# Editing a nanobody against a bacterial TPR protein

The target is a bacterial tetratricopeptide repeat (TPR) protein, or one domain of it: MVTHSSPILTTGTEKEQGDTHGRVDHGSLGTSLHFLGSCLWSVGKYDEARPWFERAVTEAEQGDTHGRVDHGSLKSSLRTLAVCYRRLGRLDDTMKLEERISRI

The starting binder is a nanobody, numbered sequentially along its chain: QVQLQESGGGLVQPGGSLRLSCAASGSISDVHDVGWYRQTPGNQRELVATILRFGFKKYADSLKGRFTISRENAENTVYLQMNSLKPEDTAIYYCKYGLITRGYDFEDYWGQGTQVTVSS

Predicted starting complex, target first:
Amino acid sequence: MVTHSSPILTTGTEKEQGDTHGRVDHGSLGTSLHFLGSCLWSVGKYDEARPWFERAVTEAEQGDTHGRVDHGSLKSSLRTLAVCYRRLGRLDDTMKLEERISRI
Amino acid sequence: QVQLQESGGGLVQPGGSLRLSCAASGSISDVHDVGWYRQTPGNQRELVATILRFGFKKYADSLKGRFTISRENAENTVYLQMNSLKPEDTAIYYCKYGLITRGYDFEDYWGQGTQVTVSS
Repeated sequence: MVTHSSPILTTGTEKEQGDTHGRVDHGSLGTSLHFLGSCLWSVGKYDEARPWFERAVTEAEQGDTHGRVDHGSLKSSLRTLAVCYRRLGRLDDTMKLEERISRI
Repeated sequence: QVQLQESGGGLVQPGGSLRLSCAASGSISDVHDVGWYRQTPGNQRELVATILRFGFKKYADSLKGRFTISRENAENTVYLQMNSLKPEDTAIYYCKYGLITRGYDFEDYWGQGTQVTVSS
């Protein structure tokens, strides 16, 4: 993992020997993907933003390095994706997300 | 309905500092972005700094390093700390809140603007 795992971390001590290394914080990845979608959205590229918002939701559902899902963050990402689908005229997809948001 | 109250503008010498504040009141439920824009006569309003979802911040490239945006969620207030001010920073500064409505629309709310003047 070369991106920002600066040191190798490890952190996990070892830990552990491999079973705690390489875990992905999907929550943080999700928020970074949401940011990329938001940049595209801000310049009017709604169709190009959509797959980034979709990936942001998929990653947020998988949780942090311990599998814990931040439901507030997931709900926020789902609401943004719903707005994106609505602006694109995808009303069936919007309604599916509204139903899902209501259950969180 | 959201109402924005800006403050902190004024006259300052080159090299000086100002801190702008924008307090929001009303029904503030789902803030997608909040930030500061500025406008000089004859030009389009331009982004200065904004806070996006999840705490990400975006600054105009020409301003990086001199201005810092921050937010106090408990009081629905956003701040712009402006350091090392230059005459070209003279402008009307506007606060903006972008909200996602219950109907899944996006709505922008703008403040009235506060004048910042940097002159010797």

All structures and outcomes described here are computed predictions, and none is an experimental measurement.

## Candidate 1: H32P

Binding to the target under H32P is predicted to be severely impaired. The binder's His32, in CDR1, only grazes target His34, Ser38 and Thr80, yet with proline no reliable pose emerges. Such light contact does not explain so large a loss, though proline may also distort the loop. The starting design remains the incumbent, the best design so far.

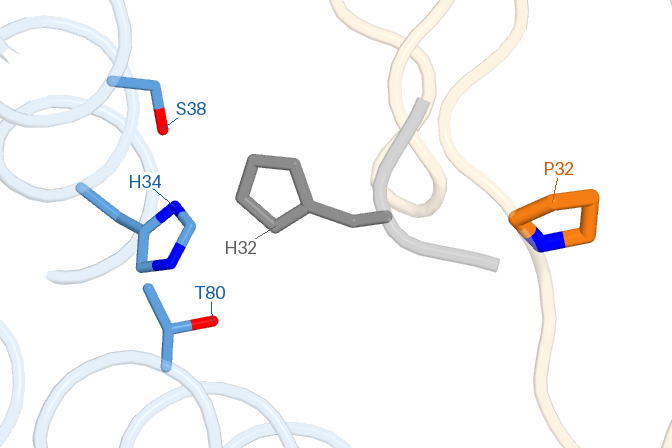
H32P overlaid on the earlier pose near target His34, Ser38 and Thr80, with the old side chain gray, the new one orange and target residues blue. Only one of the repeated predictions is pictured each time, with dashes for its possible hydrogen bonds; the text goes by what most predictions agree on, which may be fewer bonds.

## Candidate 2: Y104L

According to the prediction, Y104L makes the binder better at holding the target. In CDR3, Tyr104 lies against target Arg79, Ala82, Val83, Glu98 and Ile101. Leucine gives up Ala82 and Val83 but gains a backbone hydrogen bond to target Arg86, as does the binder's Gly103, while binder Phe106 now reaches Val83. The smaller side chain probably lets the loop settle more favorably. Y104L is carried forward.

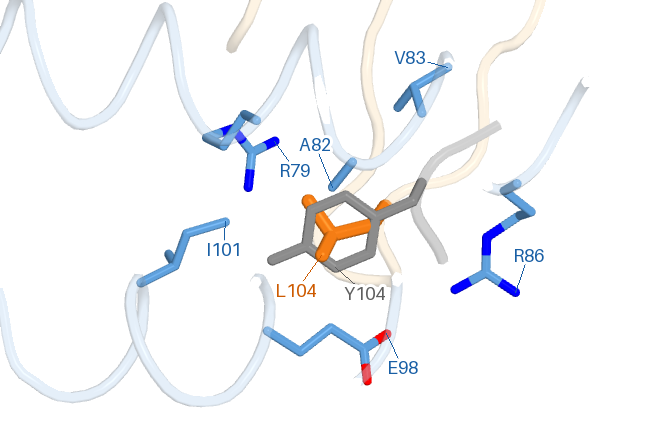
Y104L among target Arg79, Ala82, Val83, Arg86, Glu98 and Ile101.

## Candidate 3: K58M

The K58M mutant looks like an improvement in the model. Lys58, in CDR2, merely brushes target Cys39 and Ser42, whereas methionine rests against Cys39. Binder Phe106 also gains contact with target Trp41. A flexible, uncharged side chain plausibly suits the nonpolar cysteine better than lysine does. K58M joins Y104L in the incumbent.

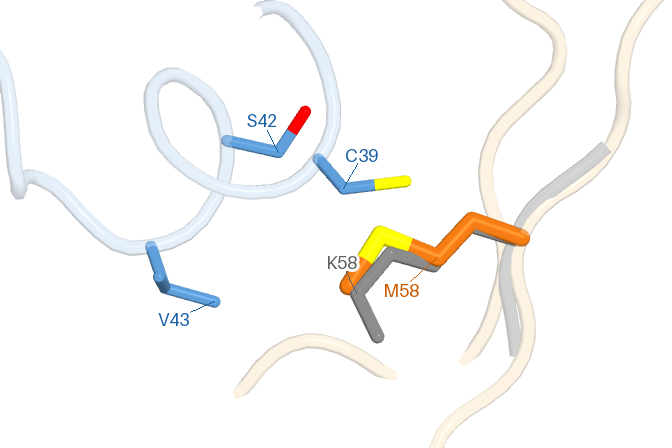
K58M beside target Cys39, Ser42 and Val43.

## Candidate 4: F106A

Predicted binding under F106A is severely impaired. The ring of Phe106, in CDR3, covers target Trp41 and Val83, and the alanine variant cannot be placed with confidence. A methyl group is presumably too small to bury this hydrophobic patch. Phe106 stays.

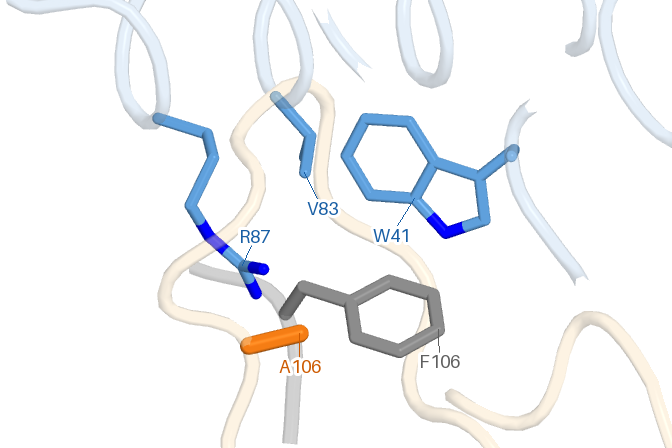
F106A overlaid on the earlier pose, with target Trp41, Val83 and Arg87.

## Candidate 5: R53D

The prediction is that R53D makes the binder much worse at holding the target. Arg53, in CDR2, lies along target His34 and Ser76 and hydrogen-bonds to Thr80, although it sits near the like charge of target Arg79. Aspartate removes that repulsion but engages only His34, with which it forms a hydrogen bond. Binder Ile100 also loses its packing against target Arg79, and Leu104 against target Ile101. Arginine's reach appears to outweigh its electrostatic cost, and it is retained.

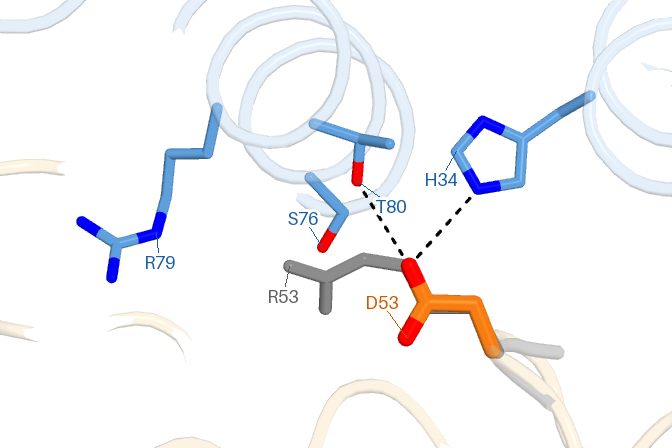
R53D near target His34, Ser76, Arg79 and Thr80.

## Candidate 6: G103S+L104Y

In the model, the G103S+L104Y mutant looks like a step backward. Serine at binder position 103 only skims target Arg86, much as glycine does. The restored tyrosine regains target Ala82 and Val83 but forfeits the backbone hydrogen bond to Arg86. Binder Ile100 loses target Thr80, and Phe106 loses target Trp41. The result agrees with the earlier preference for leucine, although serine's share cannot be separated. Neither edit is kept.

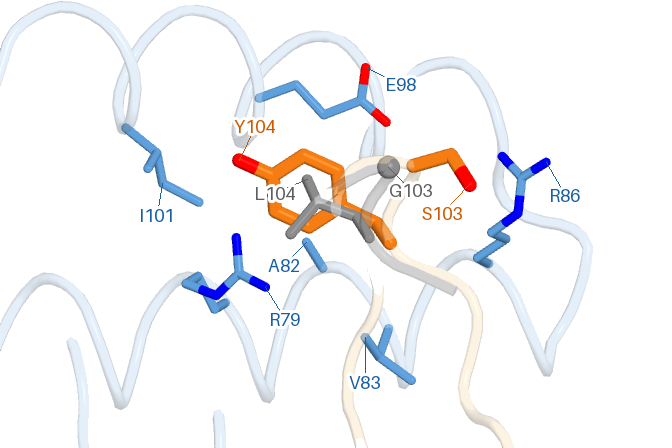
G103S+L104Y with target Arg79, Ala82, Val83, Arg86, Glu98 and Ile101.

## Candidate 7: I100K

Binding under I100K is expected to be greatly impaired. Ile100, in CDR3, nestles against target Arg79, Thr80 and Val83 and makes a backbone hydrogen bond to Arg79. Lysine yields no dependable pose, perhaps because it brings a long, positive side chain into a snug site beside an arginine. The incumbent stands.

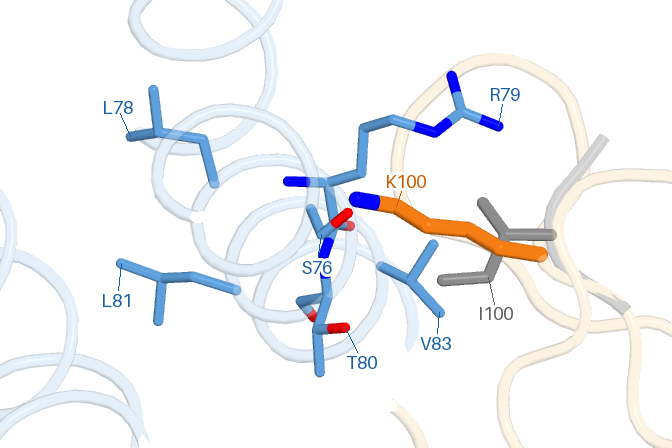
I100K overlaid on the earlier pose, near target Ser76, Arg79, Thr80 and Val83.

## Candidate 8: I100L+L104P

According to the prediction, I100L+L104P makes the binder far worse at holding the target. Both original CDR3 residues touch target Arg79 and make backbone hydrogen bonds, Ile100 to Arg79 and Leu104 to Arg86. The double mutant has no convincing placement. Leucine moves the branch point of the side chain, and proline constrains the backbone, so either could be responsible. Both are discarded.

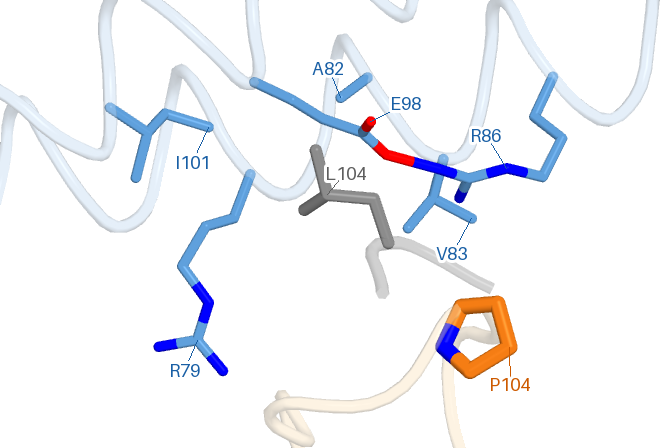
The L104P edit among target Arg79, Val83, Arg86, Glu98 and Ile101.

## Candidate 9: D33A

The D33A mutant looks like a large step backward in the prediction. Neither aspartate nor alanine at this CDR1 position touches the target steadily, so direct contacts offer no explanation. Elsewhere, binder His32 loses target Thr80, binder Phe54 loses target Ser76, and binder Arg53 moves away from target Arg79. Asp33 may help organize the neighboring loops, and it stays.

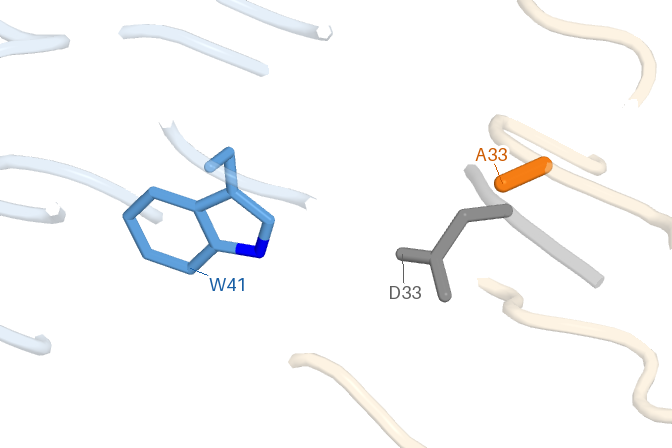
D33A shown with target Trp41.

## Candidate 10: I100V

Predicted binding under I100V is essentially preserved. Valine keeps the backbone hydrogen bond to target Arg79 and the contacts with Arg79 and Val83, but no longer reaches Thr80. Binder His32 now meets target Trp41, and binder Asp105 leans on target Arg86. Valine shares isoleucine's nonpolar, β-branched shape, which may explain the tolerance. With no clear gain, the incumbent keeps Ile100.

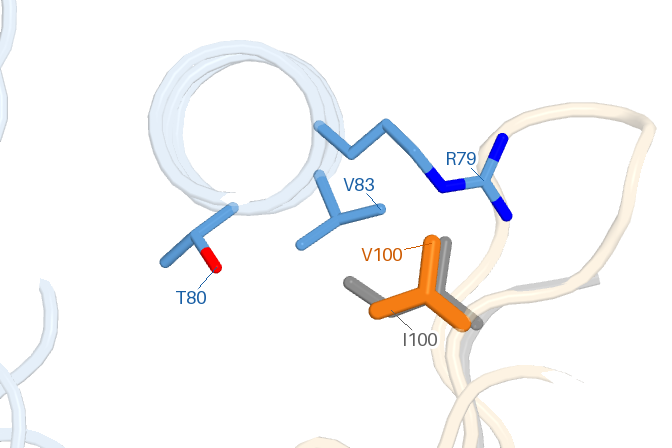
I100V beside target Arg79, Thr80 and Val83.

## Candidate 11: D105Y+F106W

By the prediction, D105Y+F106W makes the binder better at holding the target. In CDR3, Asp105 forms a salt bridge with target Arg86, which tyrosine replaces with a hydrogen bond and close packing. Tryptophan covers target Trp41 and Val83, as phenylalanine does, and binder His32 gains a hydrogen bond to target Ser38. Larger aromatic faces plausibly suit both the arginine and the hydrophobic patch, but neither edit can be credited alone. Both enter the incumbent.

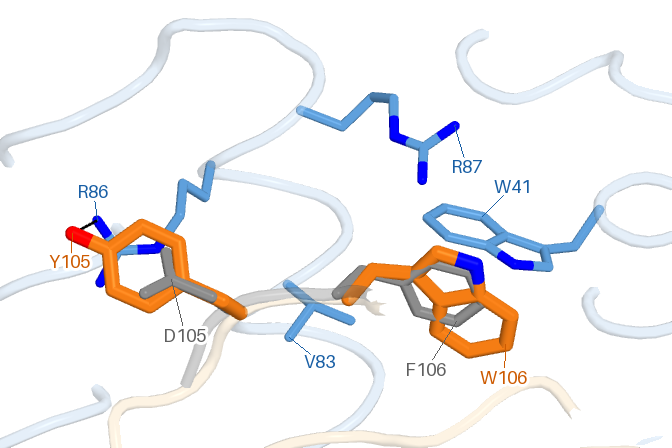
D105Y+F106W with target Trp41, Val83, Arg86 and Arg87.

## Candidate 12: H32L+G103K

The H32L+G103K mutant looks like a major setback in the model. In the incumbent, His32 hydrogen-bonds to target Ser38 and touches Ser38 and Thr80, while the backbone of Gly103 bonds to target Arg86. The candidate adopts no reliable pose. Leucine removes a polar ring and lysine adds charge near an arginine, but this comparison cannot separate the effects. Neither edit is adopted.

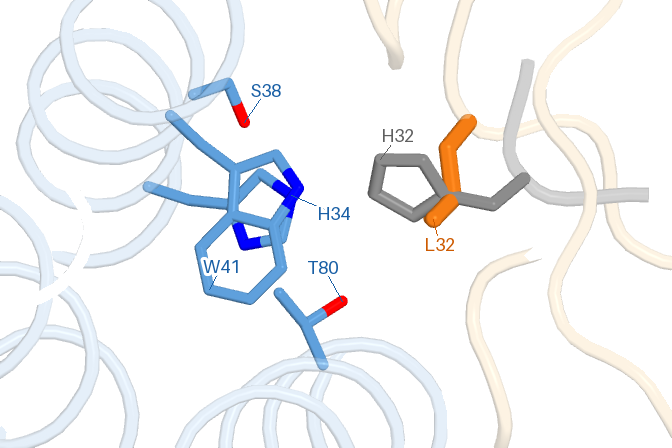
The H32L edit near target His34, Ser38, Trp41 and Thr80.

## Candidate 13: G103K

Binding under G103K alone is predicted to be preserved. Lysine makes the same backbone hydrogen bond to target Arg86 as glycine and adds no other contact. This position seems to work through its main chain, leaving the side chain some freedom. Suspicion for the preceding loss therefore falls on H32L. The incumbent retains Gly103.

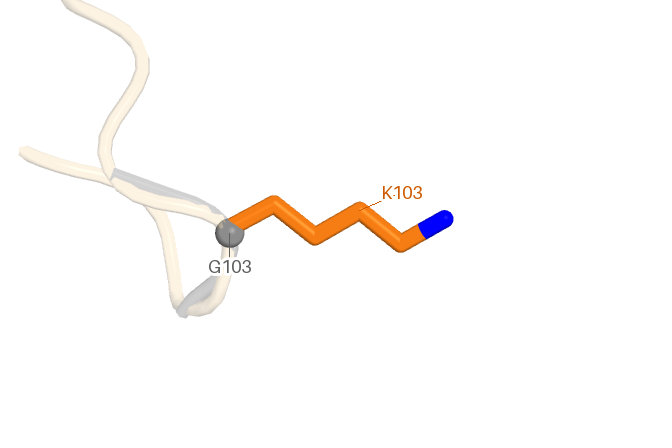
G103K, with no target residue close enough to be drawn.

## Candidate 14: M58V

According to the prediction, M58V makes the binder worse at holding the target. Methionine reaches target Cys39, whereas the shorter valine touches target Phe35 instead, and the pose shifts. Taken with the lysine result, this suggests that binder position 58 needs both length and nonpolar character. Met58 stays.

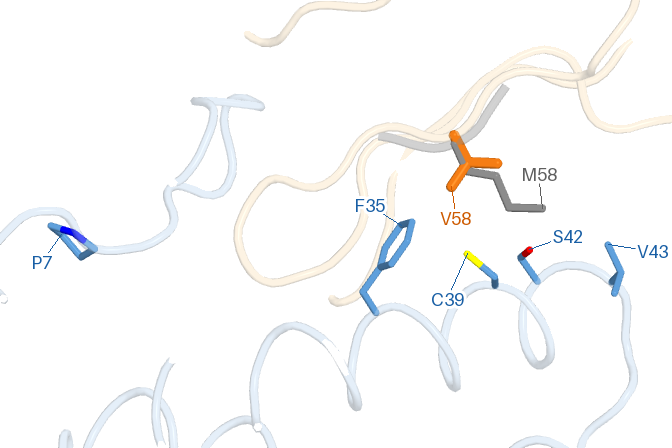
M58V near target Phe35, Cys39, Ser42 and Val43.

## Candidate 15: F56D

In the model, the F56D mutant looks like a long step backward. Phe56, in CDR2, sits against target Thr31 and Phe35, and aspartate leaves the binder without a credible pose. A small, charged group is probably a poor partner for the target's aromatic ring, where it would shed water with little compensation. The edit is dropped.

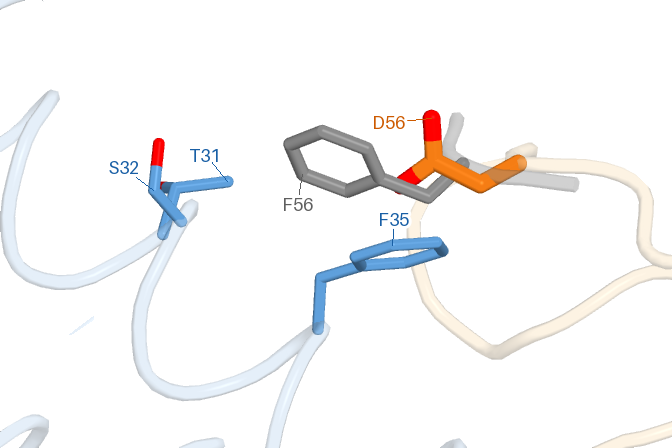
F56D beside target Thr31, Ser32 and Phe35.

## Candidate 16: L104F

Computed binding under L104F is severely impaired. Like tyrosine, phenylalanine keeps target Arg79, Glu98 and Ile101, adds Ala82 and Val83, and lacks leucine's backbone hydrogen bond to Arg86. New contacts from binder His32 to target His34 and from binder Arg53 to target Ser76 do not compensate. Since both aromatic residues behave this way, ring bulk is a likelier problem than tyrosine's hydroxyl. Leu104 remains.

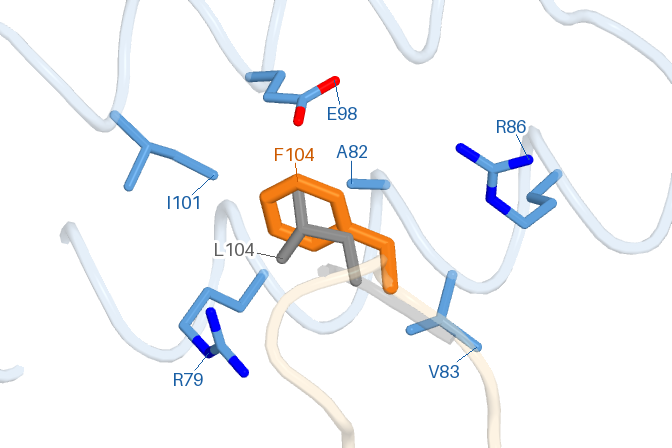
L104F among target Arg79, Ala82, Val83, Arg86, Glu98 and Ile101.

## Candidate 17: F54I

The prediction is that F54I makes the binder much worse at holding the target. Phe54, in CDR2, spans target Thr31, His34, Ser73 and Ser76. With isoleucine, the model settles on no trustworthy arrangement. Hydrophobicity alone seems insufficient here, and a broad, flat ring may be needed to bridge these helical residues. The incumbent is unchanged.

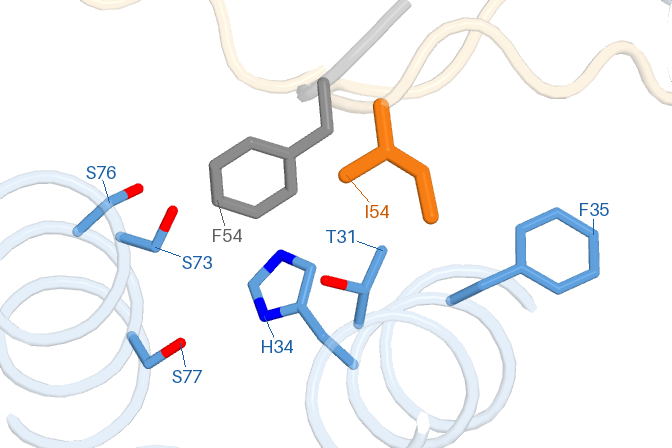
F54I near target Thr31, His34, Ser73 and Ser76.

## Candidate 18: H32L

The H32L mutant looks like a large step backward in the prediction. Leucine still touches target Thr80 but loses histidine's hydrogen bond and packing with Ser38, and a new hydrogen bond from binder Arg53 to target Ser76 does not rescue it. This edit alone could thus account for the loss under H32L+G103K. Neither leucine nor proline supplies a polar ring, which may be what this site needs. His32 is kept.

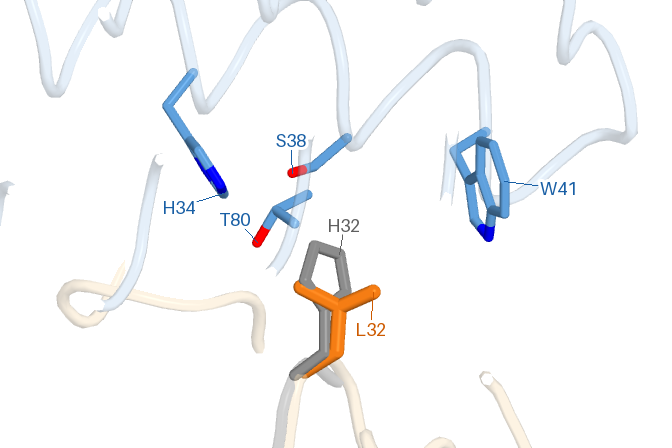
H32L with target His34, Ser38, Trp41 and Thr80.

## Candidate 19: F56L

Binding under F56L is predicted to be impaired. Leucine keeps phenylalanine's contact with target Phe35 but loses Thr31, while binder Arg53 gains a hydrogen bond to target Ser76. The loss is milder than with aspartate, suggesting that nonpolar character does part of the work and the ring's breadth does the rest. Phe56 stays.

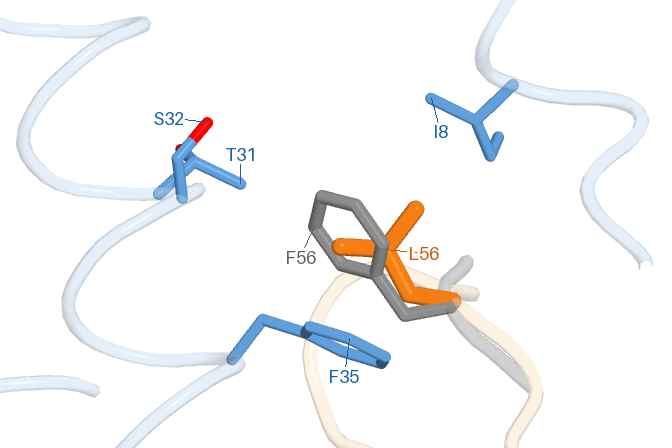
F56L beside target Ile8, Thr31, Ser32 and Phe35.

## The resulting design

The best design carries K58M+Y104L+D105Y+F106W: QVQLQESGGGLVQPGGSLRLSCAASGSISDVHDVGWYRQTPGNQRELVATILRFGFKMYADSLKGRFTISRENAENTVYLQMNSLKPEDTAIYYCKYGLITRGLYWEDYWGQGTQVTVSS

It is predicted to bind far better than the starting nanobody, and its interface is modelled with confidence.

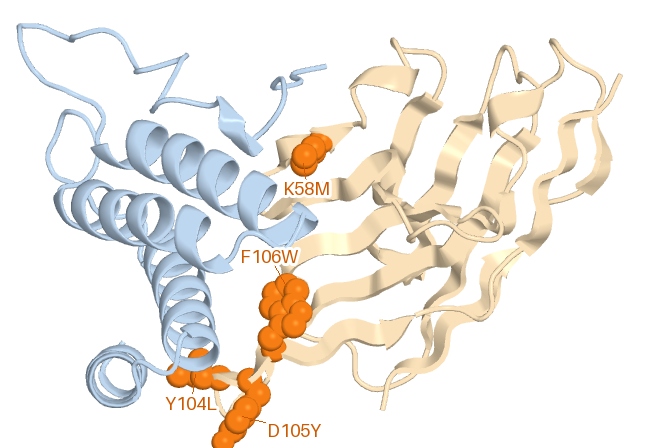
The whole final complex, with the target pale blue, the binder pale orange and side chains that differ from the start as orange spheres.

## What this target wants from a binder

Against the helical surface around target Thr31, His34 and Phe35, the predictions favor aromatic rings at binder positions 54 and 56, accompanied by Leu52. They favor a long, uncharged methionine at 58 to reach target Cys39, and arginine at 53 to reach target Thr80. In CDR1, they favor histidine at 32, facing target Ser38, and aspartate at 33, despite its lack of steady contact. Binder Asp30 forms a salt bridge with target Arg79, and framework Tyr37 bonds to the backbone of target Ser42, although neither is tested by an edit.

Around target Arg79, Val83 and Arg86, the predictions favor a CDR3 with isoleucine or valine at 100 and leucine at 104. Backbone hydrogen bonds link binder positions 100 and 101 to Arg79, and positions 103 and 104 to Arg86, with 103 accepting glycine or lysine. Position 106 appears to need a large aromatic side chain over target Trp41 and Val83, and the best design pairs tryptophan there with tyrosine at 105.

The predictions disfavor lysine at binder position 100, aspartate at 53 or 56, proline or leucine at 32, and smaller side chains at 33, 54, 56, 58 or 106. They also disfavor an aromatic ring at 104, where touching more of the target comes with the loss of a backbone hydrogen bond.